Reshaping an antibody against a cyanobacterial protein

The target is a peptidoglycan binding-like domain-containing protein from Cyanobacteriota: MSAMTNIETNGKSTVSTATIPASASVQSAAVQSRGIDLPLLKLGAAGEAVRFAQQRFIANGYRIGFNGQYGPQMKAAVEHFQRNYGGLVVDGIIGENTWRVLCDGDAEFRRLGRTFRVRFQTTKYPYDVNMPELYQGSVGDAVECLQLRLYDNGFFLFIDGIFGPKTLEVVKAFQRREGLKVDGIVGVQTWRKLGE

The starting binder is an antibody Fv: VH: QVQLVQSGAEVKKPGSSVKVSCKASGYTSRLRFINWVRQAPGQGLEWIGQINTNNGKTNYNAKFQGRVTITVDKSTTTAYMELSSLRSEDTAVYFCAGVALGVSLNALDYWGQGTTVTVSS VL: DIQMTQSPSSLSASVGDRVTITCKASQDIRSFLAWYQQKPGKAPKFLIYYTDDRAWGVPDRFSGSGSGTDFTLTISSLQPEDFATYFCQQGYNYPRTFGQGTKLEIK

The two are predicted to dock like this:
């Protein structure tokens, strides 16, 4: 297989977790102009969100570490990606525009035998920047990323940033296909599979 | 798995324009960029520009800026390169080339067969 | 613009020989370097990307190495079908640029 092998949307969606307005929603309701965002990542970050981003860069052909540590090697890859994709700010920072493009990708490529390659890595940053947990009722840029990853994994759904009944159905189908707990909740294990 | 088929040879007069097409078939959803590269007789390869098939953003070699337009028609999976104000030194084989895997590589993975453009009076 | 300089411009070799072609960038391009093979009258054929990753179906006698500004394509045991012109290309930045080519001929 030849090594072949990147879109940006504006702004942040407003948030209403109307299906789950529970105890956490008092403060969320006060900030209804925003949804659940993906974390901003830059040099010095570490965590499951960095690991997920690394999966996406490696899938795009970058030879970087896979340890959840945003070091200089990763920063160089981010800047190269931003420069060469077109229409992104070249700042070495993964914000919402870079996240959306990074979440869009061809998951079928991995099923043709391409695997992640491990590079020399060090661990020096606190491992505290994680992907958000998503479930029915979640809204925002993180839900758009989820929907993009599901779409690129072969599931048809509307990419609207709203975790509705269709998104729940598709998440459960994805979890079943991947041998995960079929609970409709996108946590660490589901995000790890979505990043592949 | 992607095939790129280009339009046929063209003979043009100086000062005119040429529009070369490049139709993609196969796993075209994997194409992220279409590039145009030319090769004058007996010469090396010269990059003209590219288009991002997702957002339509183009990047042109400054040598051709103002004379080249690269477009894509997603409904027909066809890219186009139009070069205007033709001169005799524009005589070359024009290739389209696709980047399908690994945006980071910006390598030209799939190539069309080439289109000969001859500019003569 | 990043200039890519290949050497030699041409070389003659026999089947079975080990040949080495070099490519030098005018500035640091990290590892964003690809190699292509072109036969007369044909489109270039994608060989190697990211300095040393072989494209699908490329024989393992083709290998790449290097980083930064200095890169090498090696053919470990030359076959009759390997006589062609070889080009390097940087993908680090715009505009994309190619080396001038290295013509590999049968002795």
């Amino acid at each position: 297989m030849s090594a072949m092998t990147n879109i940006e949307t504006n702004g942040k969606s407003t948030v209403s977790t109307a299906t789950i307005p529970a105890s956490a929603s008092v403060q969320s309701a006060a900030v209804q102009s925003r949804g659940i965002d993906l974390p901003l990542l830059k040099l010095g970050a570490a965590g499951e969100a960095v690991r997920f981003a690394q999966q996406r860069f490696i899938a795009n052909g970058y030879r970087i570490g896979f340890n959840g540590q945003y070091g200089p090697q990763m920063k160089a890859a981010v800047e190269h990606f931003q420069r060469n994709y077109g229409g992104l700010v070249v700042d070495g920072i993964i914000g919402e525009n870079t996240w959306r493009v990074l979440c869009d990708g061809d998951a079928e490529f991995r099923r043709l035998g391409r695997t992640f390659r491990v590079r020399f890595q060090t661990t020096k940053y606190p491992y505290d920047v994680n992907m958000p947990e998503l479930y029915q009722g979640s809204v925002g840029d993180a839900v758009e990323c989820l929907q993009l990853r599901l779409y690129d994994n072969g599931f048809f759904l509307f990419i609207d940033g709203i975790f509705g009944p269709k998104t729940l159905e598709v998440v459960k189908a994805f979890q079943r296909r991947e041998g995960l707990k079929v609970d409709g909740i996108v946590g660490v294990q589901t995000w790890r599979k979505l990043g592949e | 798995q992607v095939q790129l088929v280009q339009s046929g040879a063209e003979v043009k007069k100086p000062g005119s324009s040429v529009k070369v097409s490049c139709k993609a078939s196969g796993y075209t959803s994997r194409l992220r960029f279409i590039n145009w590269v030319r090769q004058a007789p007996g010469q090396g390869l010269e990059w003209i520009g590219q288009i991002n098939t997702n957002n339509g953003k183009t990047n042109y070699n400054a040598k051709f800026q103002g004379r080249v337009t690269i477009t894509v028609d997603k409904s027909t999976t066809t890219a186009y390169m139009e070069l205007s104000s033709l001169r005799s030194e524009d005589t070359a084989v024009y290739f389209c080339a696709g980047v399908a895997l690994g945006v980071s590589l910006n390598a030209l993975d799939y190539w069309g067969q080439g289109t000969t453009v001859t500019v003569s009076s | 613009d990043i200039q890519m300089t290949q050497s030699p411009s041409s070389l003659s070799a026999s089947v079975g020989d080990r040949v080495t072609i070099t490519c030098k960038a005018s500035q640091d391009i990290r590892s964003f370097l690809a190699w292509y093979q072109q036969k007369p009258g044909k489109a270039p054929k994608f060989l190697i990307y990211y300095t040393d990753d072989r494209a699908w179906g490329v024989p393992d006698r083709f290998s790449g190495s290097g980083s930064g500004t200095d890169f090498t394509l090696t053919i470990s045991s030359l076959q009759p079908e390997d006589f062609a012109t070889y080009f390097c290309q940087q993908g680090y930045n715009y505009p994309r640029t190619f080396g001038q080519g290295t013509k590999l001929e049968i002795k």

The site combines helical residues, including N60, H80, F81, R83, N84 and Y85, with loop residues G61 to R63, G86, G87 and D106. Numbering is sequential along each chain. Antibody residues are marked VH or VL, and unmarked residues are the target's.

All structures and binding outcomes here are computed, with no experiment behind them. Each variant is built on the best design so far and compared with it, and its substitutions are dropped unless noted.

What do VH R30->E and VH L101->W do to predicted binding? VH R30 forms a salt bridge with D106, while VH L101 has no lasting contact. They impair it severely, and the model cannot settle on a pose. Glutamate may be repelled by D106, or tryptophan may be too bulky.

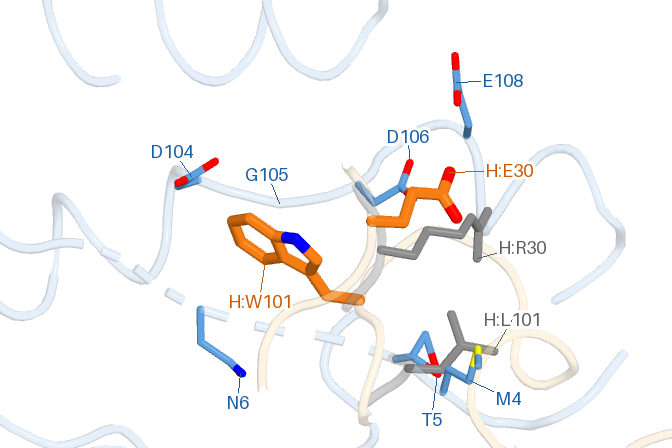
VH R30->E and VH L101->W overlaid on the earlier pose near D104, D106 and E108, with old side chains gray, new ones orange and target residues blue. Each close-up shows one of several predicted models, with close polar atoms joined by dashes; some don't hold up in repeat predictions, and the text doesn't count them.

Can VH S104->K with VL Y50->D out-bind the starting design? VH S104 hydrogen-bonds to the backbone from N60 to Y62, and VL Y50 lies against G61, Y62 and R63. No, the prediction falls short, with no reliable placement. Lysine probably cannot fit where serine does, and aspartate gives up a broad aromatic surface.

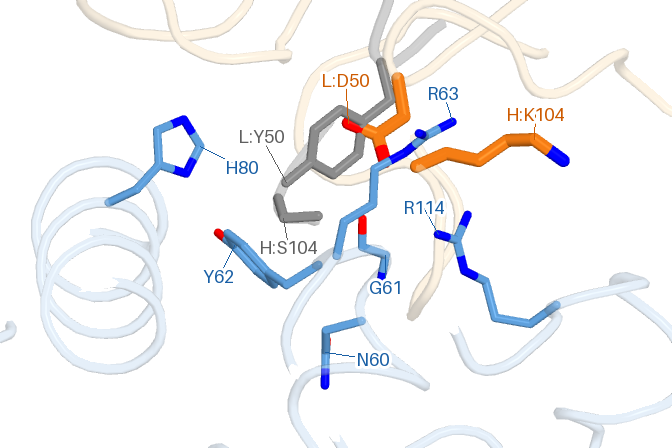
VH S104->K and VL Y50->D beside N60, G61, Y62 and R63.

Are VH R32->K and VH K57->F favourable changes? VH R32 grazes G105 and D106, and VH K57 grazes G86 and G87. Yes, the pair is predicted to be favourable, and both carry forward. VH K32 stays peripheral, VH F57 rests against the two glycines, and VH D109 gains a salt bridge with R111. Glycines leave backbone exposed, which plausibly suits a flat ring.

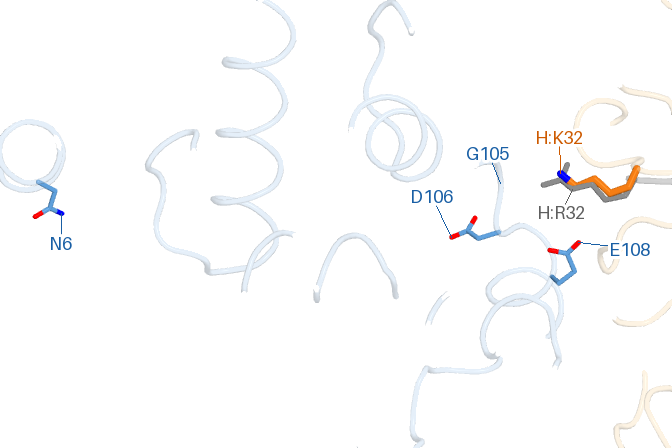
VH R32->K near G105, D106 and E108.

True or false: VL Y49->F with VL Y94->V weakens predicted binding? VL Y49, in the framework, leans on L112, while VL Y94 presses against N84 and hydrogen-bonds to its backbone. False; the two designs come out roughly equal. Phenylalanine keeps the L112 contact, so the hydroxyl seems unnecessary. Valine only brushes N84, and the contacts do not explain why that costs so little.

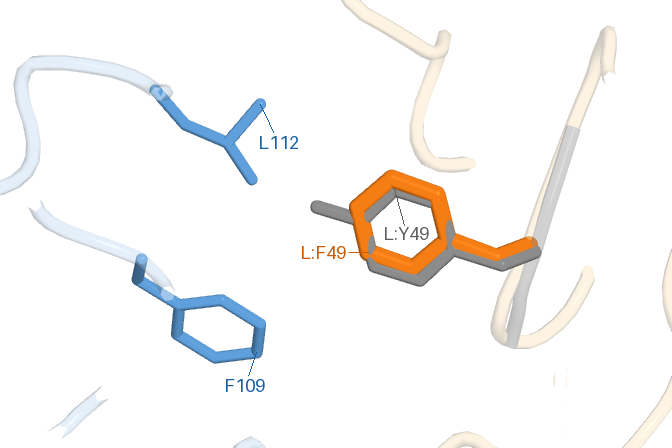
VL Y49->F beside F109 and L112, with the old binder overlaid on the new pose.

How about VH L105->S with VL F32->W? VH L105 touches G61, and VL F32 sits against Y62 and H80. Predicted binding improves, and both are kept. Tryptophan holds the same partners, and although VH S105 makes no regular contact, neighbouring VH S104 now packs against G61. The smaller residue may let CDR-H3 settle, or the larger ring may cover more surface.

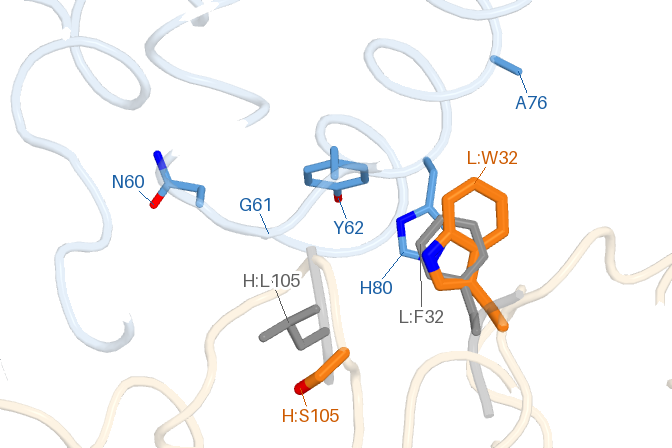
VH L105->S and VL F32->W with G61, Y62 and H80.

Can VH F57->V with VH G102->L beat the best design so far? VH F57 covers G86 and G87, while VH G102 has no persistent partner. No, it falls short in the model. Valine reaches only G86, while leucine picks up N60, F81 and Y85. Those additions may not repay the lost ring, or the loop may need glycine's flexibility.

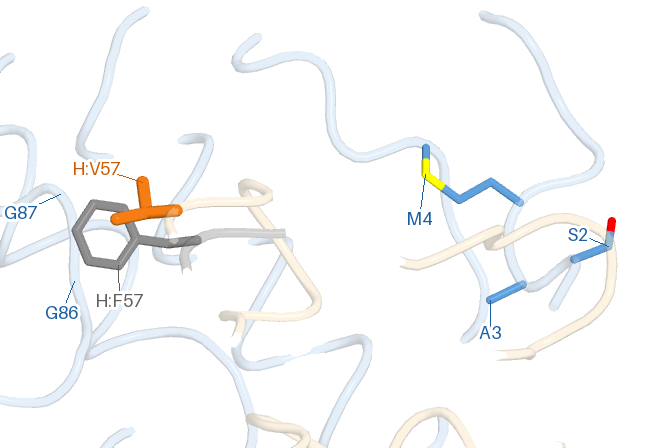
VH F57->V near G86 and G87.

Is it favourable to make VH F57->Y and VH L101->Y? The phenylalanine lies on G86 and G87, and the leucine now touches L112. No, the prediction is unfavourable. Both tyrosines keep those same partners, so the contacts leave the decline unexplained.

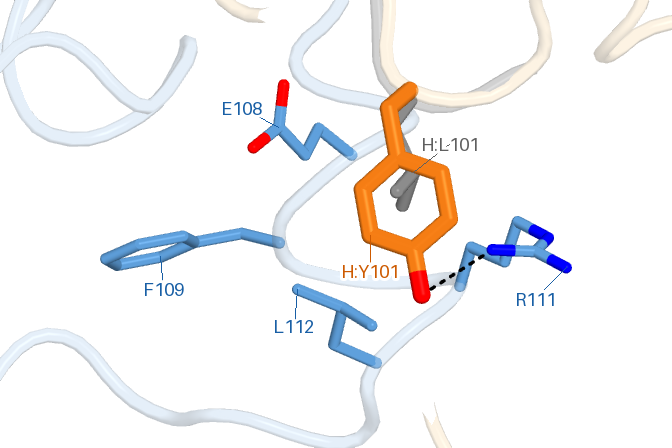
VH L101->Y among E108, F109, R111 and L112.

True or false: VH K32->R with VH F33->G loosens predicted binding? VH K32 skims D106, and VH F33 packs against Y85. True, by a wide margin. Arginine makes only glancing contacts and glycine loses Y85, though VL N93 gains a hydrogen bond to R83. Since the starting design accommodates that arginine, the missing aromatic ring is the likelier cause.

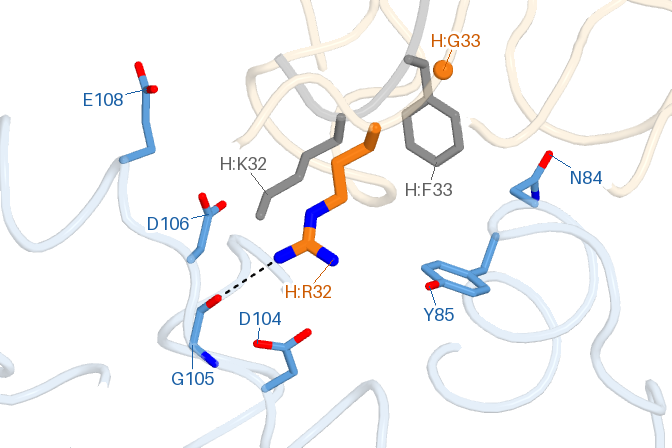
VH K32->R and VH F33->G near Y85, D104 and D106.

What happens with VH A100->E and VL G91->L? VH A100 has no stable contact, and the backbone of VL G91 hydrogen-bonds to H80. Predicted binding suffers. Glutamate makes a salt bridge with R111 and leucine keeps the H80 bond, but VH N106 and VL Y92 both lose hydrogen bonds to N84. The added bulk may disturb the loops around N84.

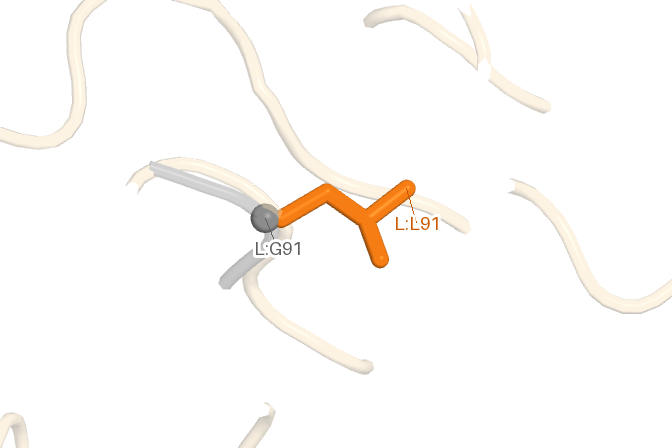
VL G91->L, with no target residue close enough to be drawn.

Can VH R30->K with VL Y50->W come out ahead? VH R30 now just reaches R111, while VL Y50 packs against Y62 and R63 and makes two backbone-mediated hydrogen bonds with R63. No, it is predicted to bind less well. Lysine grazes E108, and VL N93 gains a bond to R83. Tryptophan keeps the packing but loses both hydrogen bonds, which may be the larger cost.

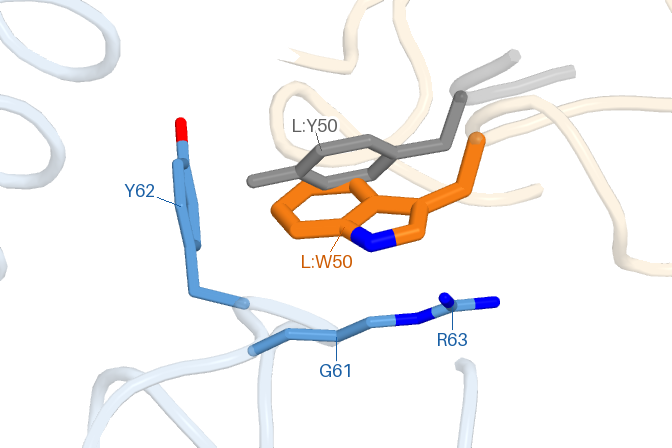
VL Y50->W against G61, Y62 and R63.

Would VH F33->W and VH S104->D be favourable? VH F33 rests on Y85, while VH S104 bonds to the N60 backbone and touches G61 and Y62. No, the prediction is strongly unfavourable and yields no trustworthy pose. Aspartate cannot donate serine's hydrogen bond and may be repelled by backbone carbonyls, while tryptophan could crowd Y85.

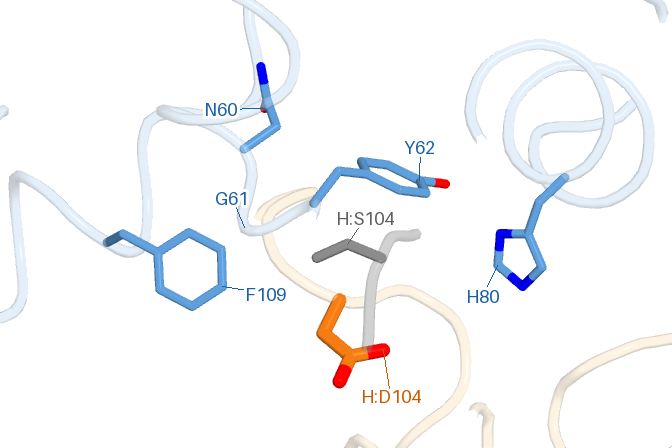
VH S104->D overlaid on the earlier pose beside N60, G61 and Y62.

True or false: VH N55->G with VL D52->H lowers predicted affinity? VH N55 hydrogen-bonds to the G86 backbone, and VL D52 pairs with R63. True, and sharply. Glycine loses its contact, and histidine hardly reaches R63. The hydrogen bonds from VH N54 to Y85 and from VL Y50 to R63 also vanish, suggesting that the replaced residues help position their neighbours.

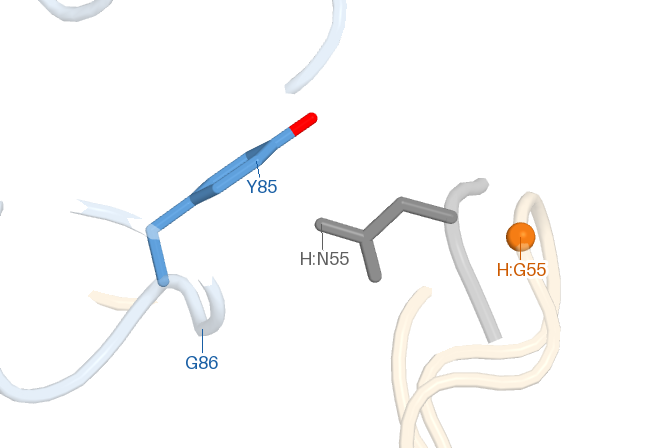
VH N55->G beside Y85 and G86.

What is the effect of VH N106->D with VL R96->Q? Both original residues hydrogen-bond to N84, and VH N106 also packs against it. Predicted binding is badly impaired, and the pose becomes uncertain. Altering two partners of N84 together, while adding a negative charge and removing a positive one, may be more than this spot tolerates.

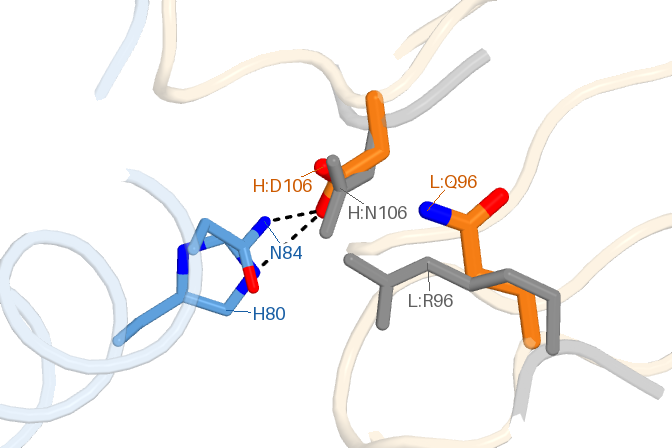
VH N106->D and VL R96->Q near H80 and N84.

Can VH S104->L with VL R96->D bind more tightly? The serine bonds to the N60 backbone beside G61 and Y62, and the arginine bonds to N84. No, the prediction falls far short, without a dependable pose. Leucine has no hydroxyl, and aspartate is short and cannot donate arginine's hydrogen bond. Basic, acidic and hydrophobic replacements for VH S104 have now all fared poorly, though each came with a second substitution.

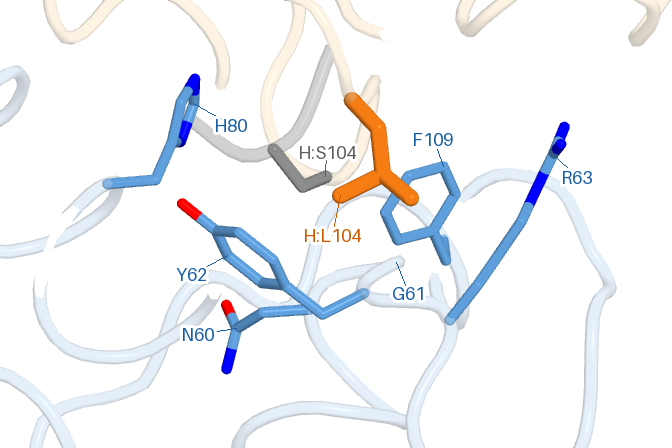
VH S104->L overlaid on the earlier pose near N60, G61 and Y62.

Is VH N106->F with VL W32->F a favourable move? VH N106 packs against N84 and hydrogen-bonds to it, while VL W32 contacts Y62 and H80. Yes, it is predicted to be favourable, and both carry forward. The restored VL F32 keeps those partners, but VH F106 only grazes N84. VH V103 trades packing on N84 for a backbone hydrogen bond to it, VH S104 shifts its packing from G61 to F81, and VH R30 gains a salt bridge with E108. VL Y92 loses its bond to N84. The benefit may come from CDR-H3 reseating itself, more than from any direct contact of the new ring.

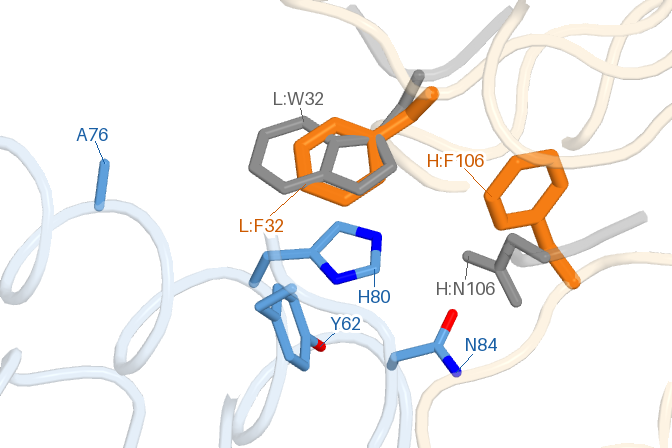
VH N106->F and VL W32->F around Y62, H80 and N84.

True or false: VL D52->S with VL Y94->K binds less tightly in the model? VL D52 forms a salt bridge with R63, and VL Y94 lies against N84 and bonds to its backbone. True. Each replacement keeps a hydrogen bond, but the charge pair and the ring's packing are gone. The pose moves, also separating VH R30 from E108, VH S104 from F81 and VL Y49 from F109. Hydrogen bonds alone seem insufficient to hold this orientation.

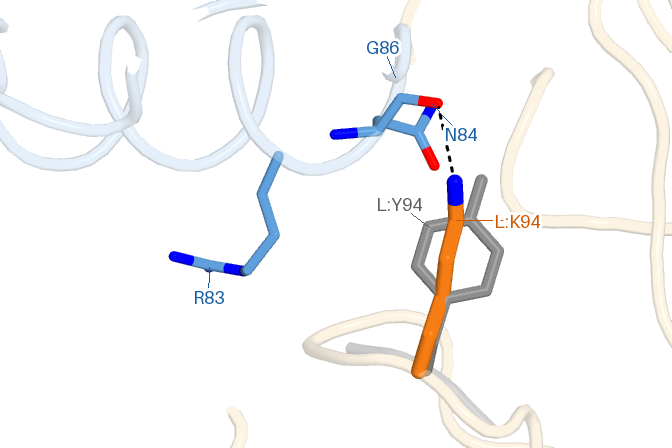
VL Y94->K near R83, N84 and G86.

And what do VL N93->P and VL Y94->V do? VL N93 packs against R83 and hydrogen-bonds to it, while VL Y94 holds N84. They greatly impair predicted binding. Proline scarcely meets R83, and valine loses N84. As the antibody shifts, VH V103 loses its bond to N84, and VH S104 lets go of N60 and Y62. The same valine was tolerated in an earlier background, which casts suspicion on the rigid proline or on the combination.

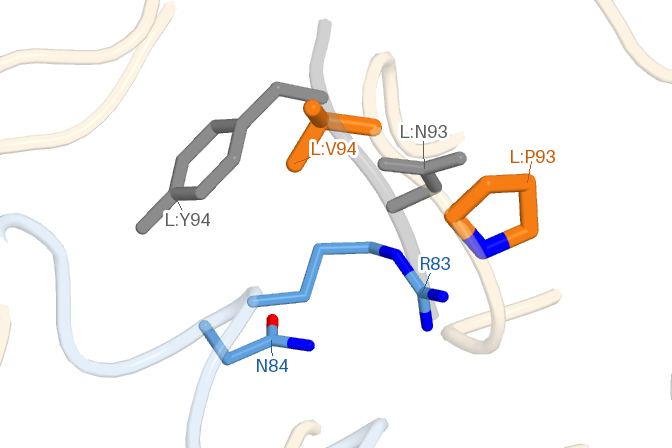
VL N93->P and VL Y94->V beside R83 and N84.

The best design overall carries VH R32->K, VH K57->F, VH L105->S and VH N106->F, with VL back at its starting sequence. Its interface is modelled with confidence, and it is predicted to bind far better than the starting design.

Its sequence is: VH: QVQLVQSGAEVKKPGSSVKVSCKASGYTSRLKFINWVRQAPGQGLEWIGQINTNNGFTNYNAKFQGRVTITVDKSTTTAYMELSSLRSEDTAVYFCAGVALGVSSFALDYWGQGTTVTVSS VL: DIQMTQSPSSLSASVGDRVTITCKASQDIRSFLAWYQQKPGKAPKFLIYYTDDRAWGVPDRFSGSGSGTDFTLTISSLQPEDFATYFCQQGYNYPRTFGQGTKLEIK

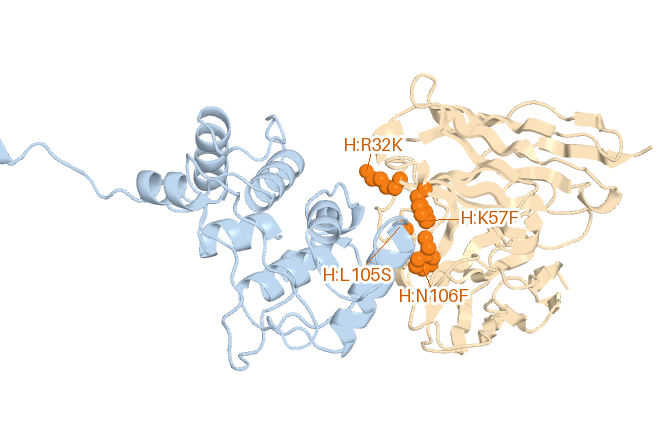
The final complex, with the target pale blue, the binder pale orange and side chains that differ from the start as orange spheres.

So what does this target want? With substitutions always made in pairs, individual preferences remain inferences. The predictions favor a ring of hydrogen bonds around N84, supplied by the backbone of VH V103 to S105 and by VL Y94 and VL R96. They favor a small hydroxyl-bearing residue, VH S104, at the N60 backbone, and asparagines at VH 52, 54 and 55 along Y85 and G86.

Aromatic rings carry much of the packing: VH F33 on Y85, VH F57 over G86 and G87, VL F32 against Y62 and H80, and VL Y50 along Y62 and R63. The favored charges are complementary, with VL D52 and VL D53 facing R63 and VH R30 facing E108, while R83 is met by the neutral, polar VL N93.

The predictions argue against bulk or charge at VH 104, removing the ring at VH 33, giving up the acid at VL 52 or the arginine at VL 96, and proline at VL 93. Extra contacts are no guarantee either, since the variants that put larger side chains at VH 100, VH 102 and VL 91 add some and still lose ground in the model.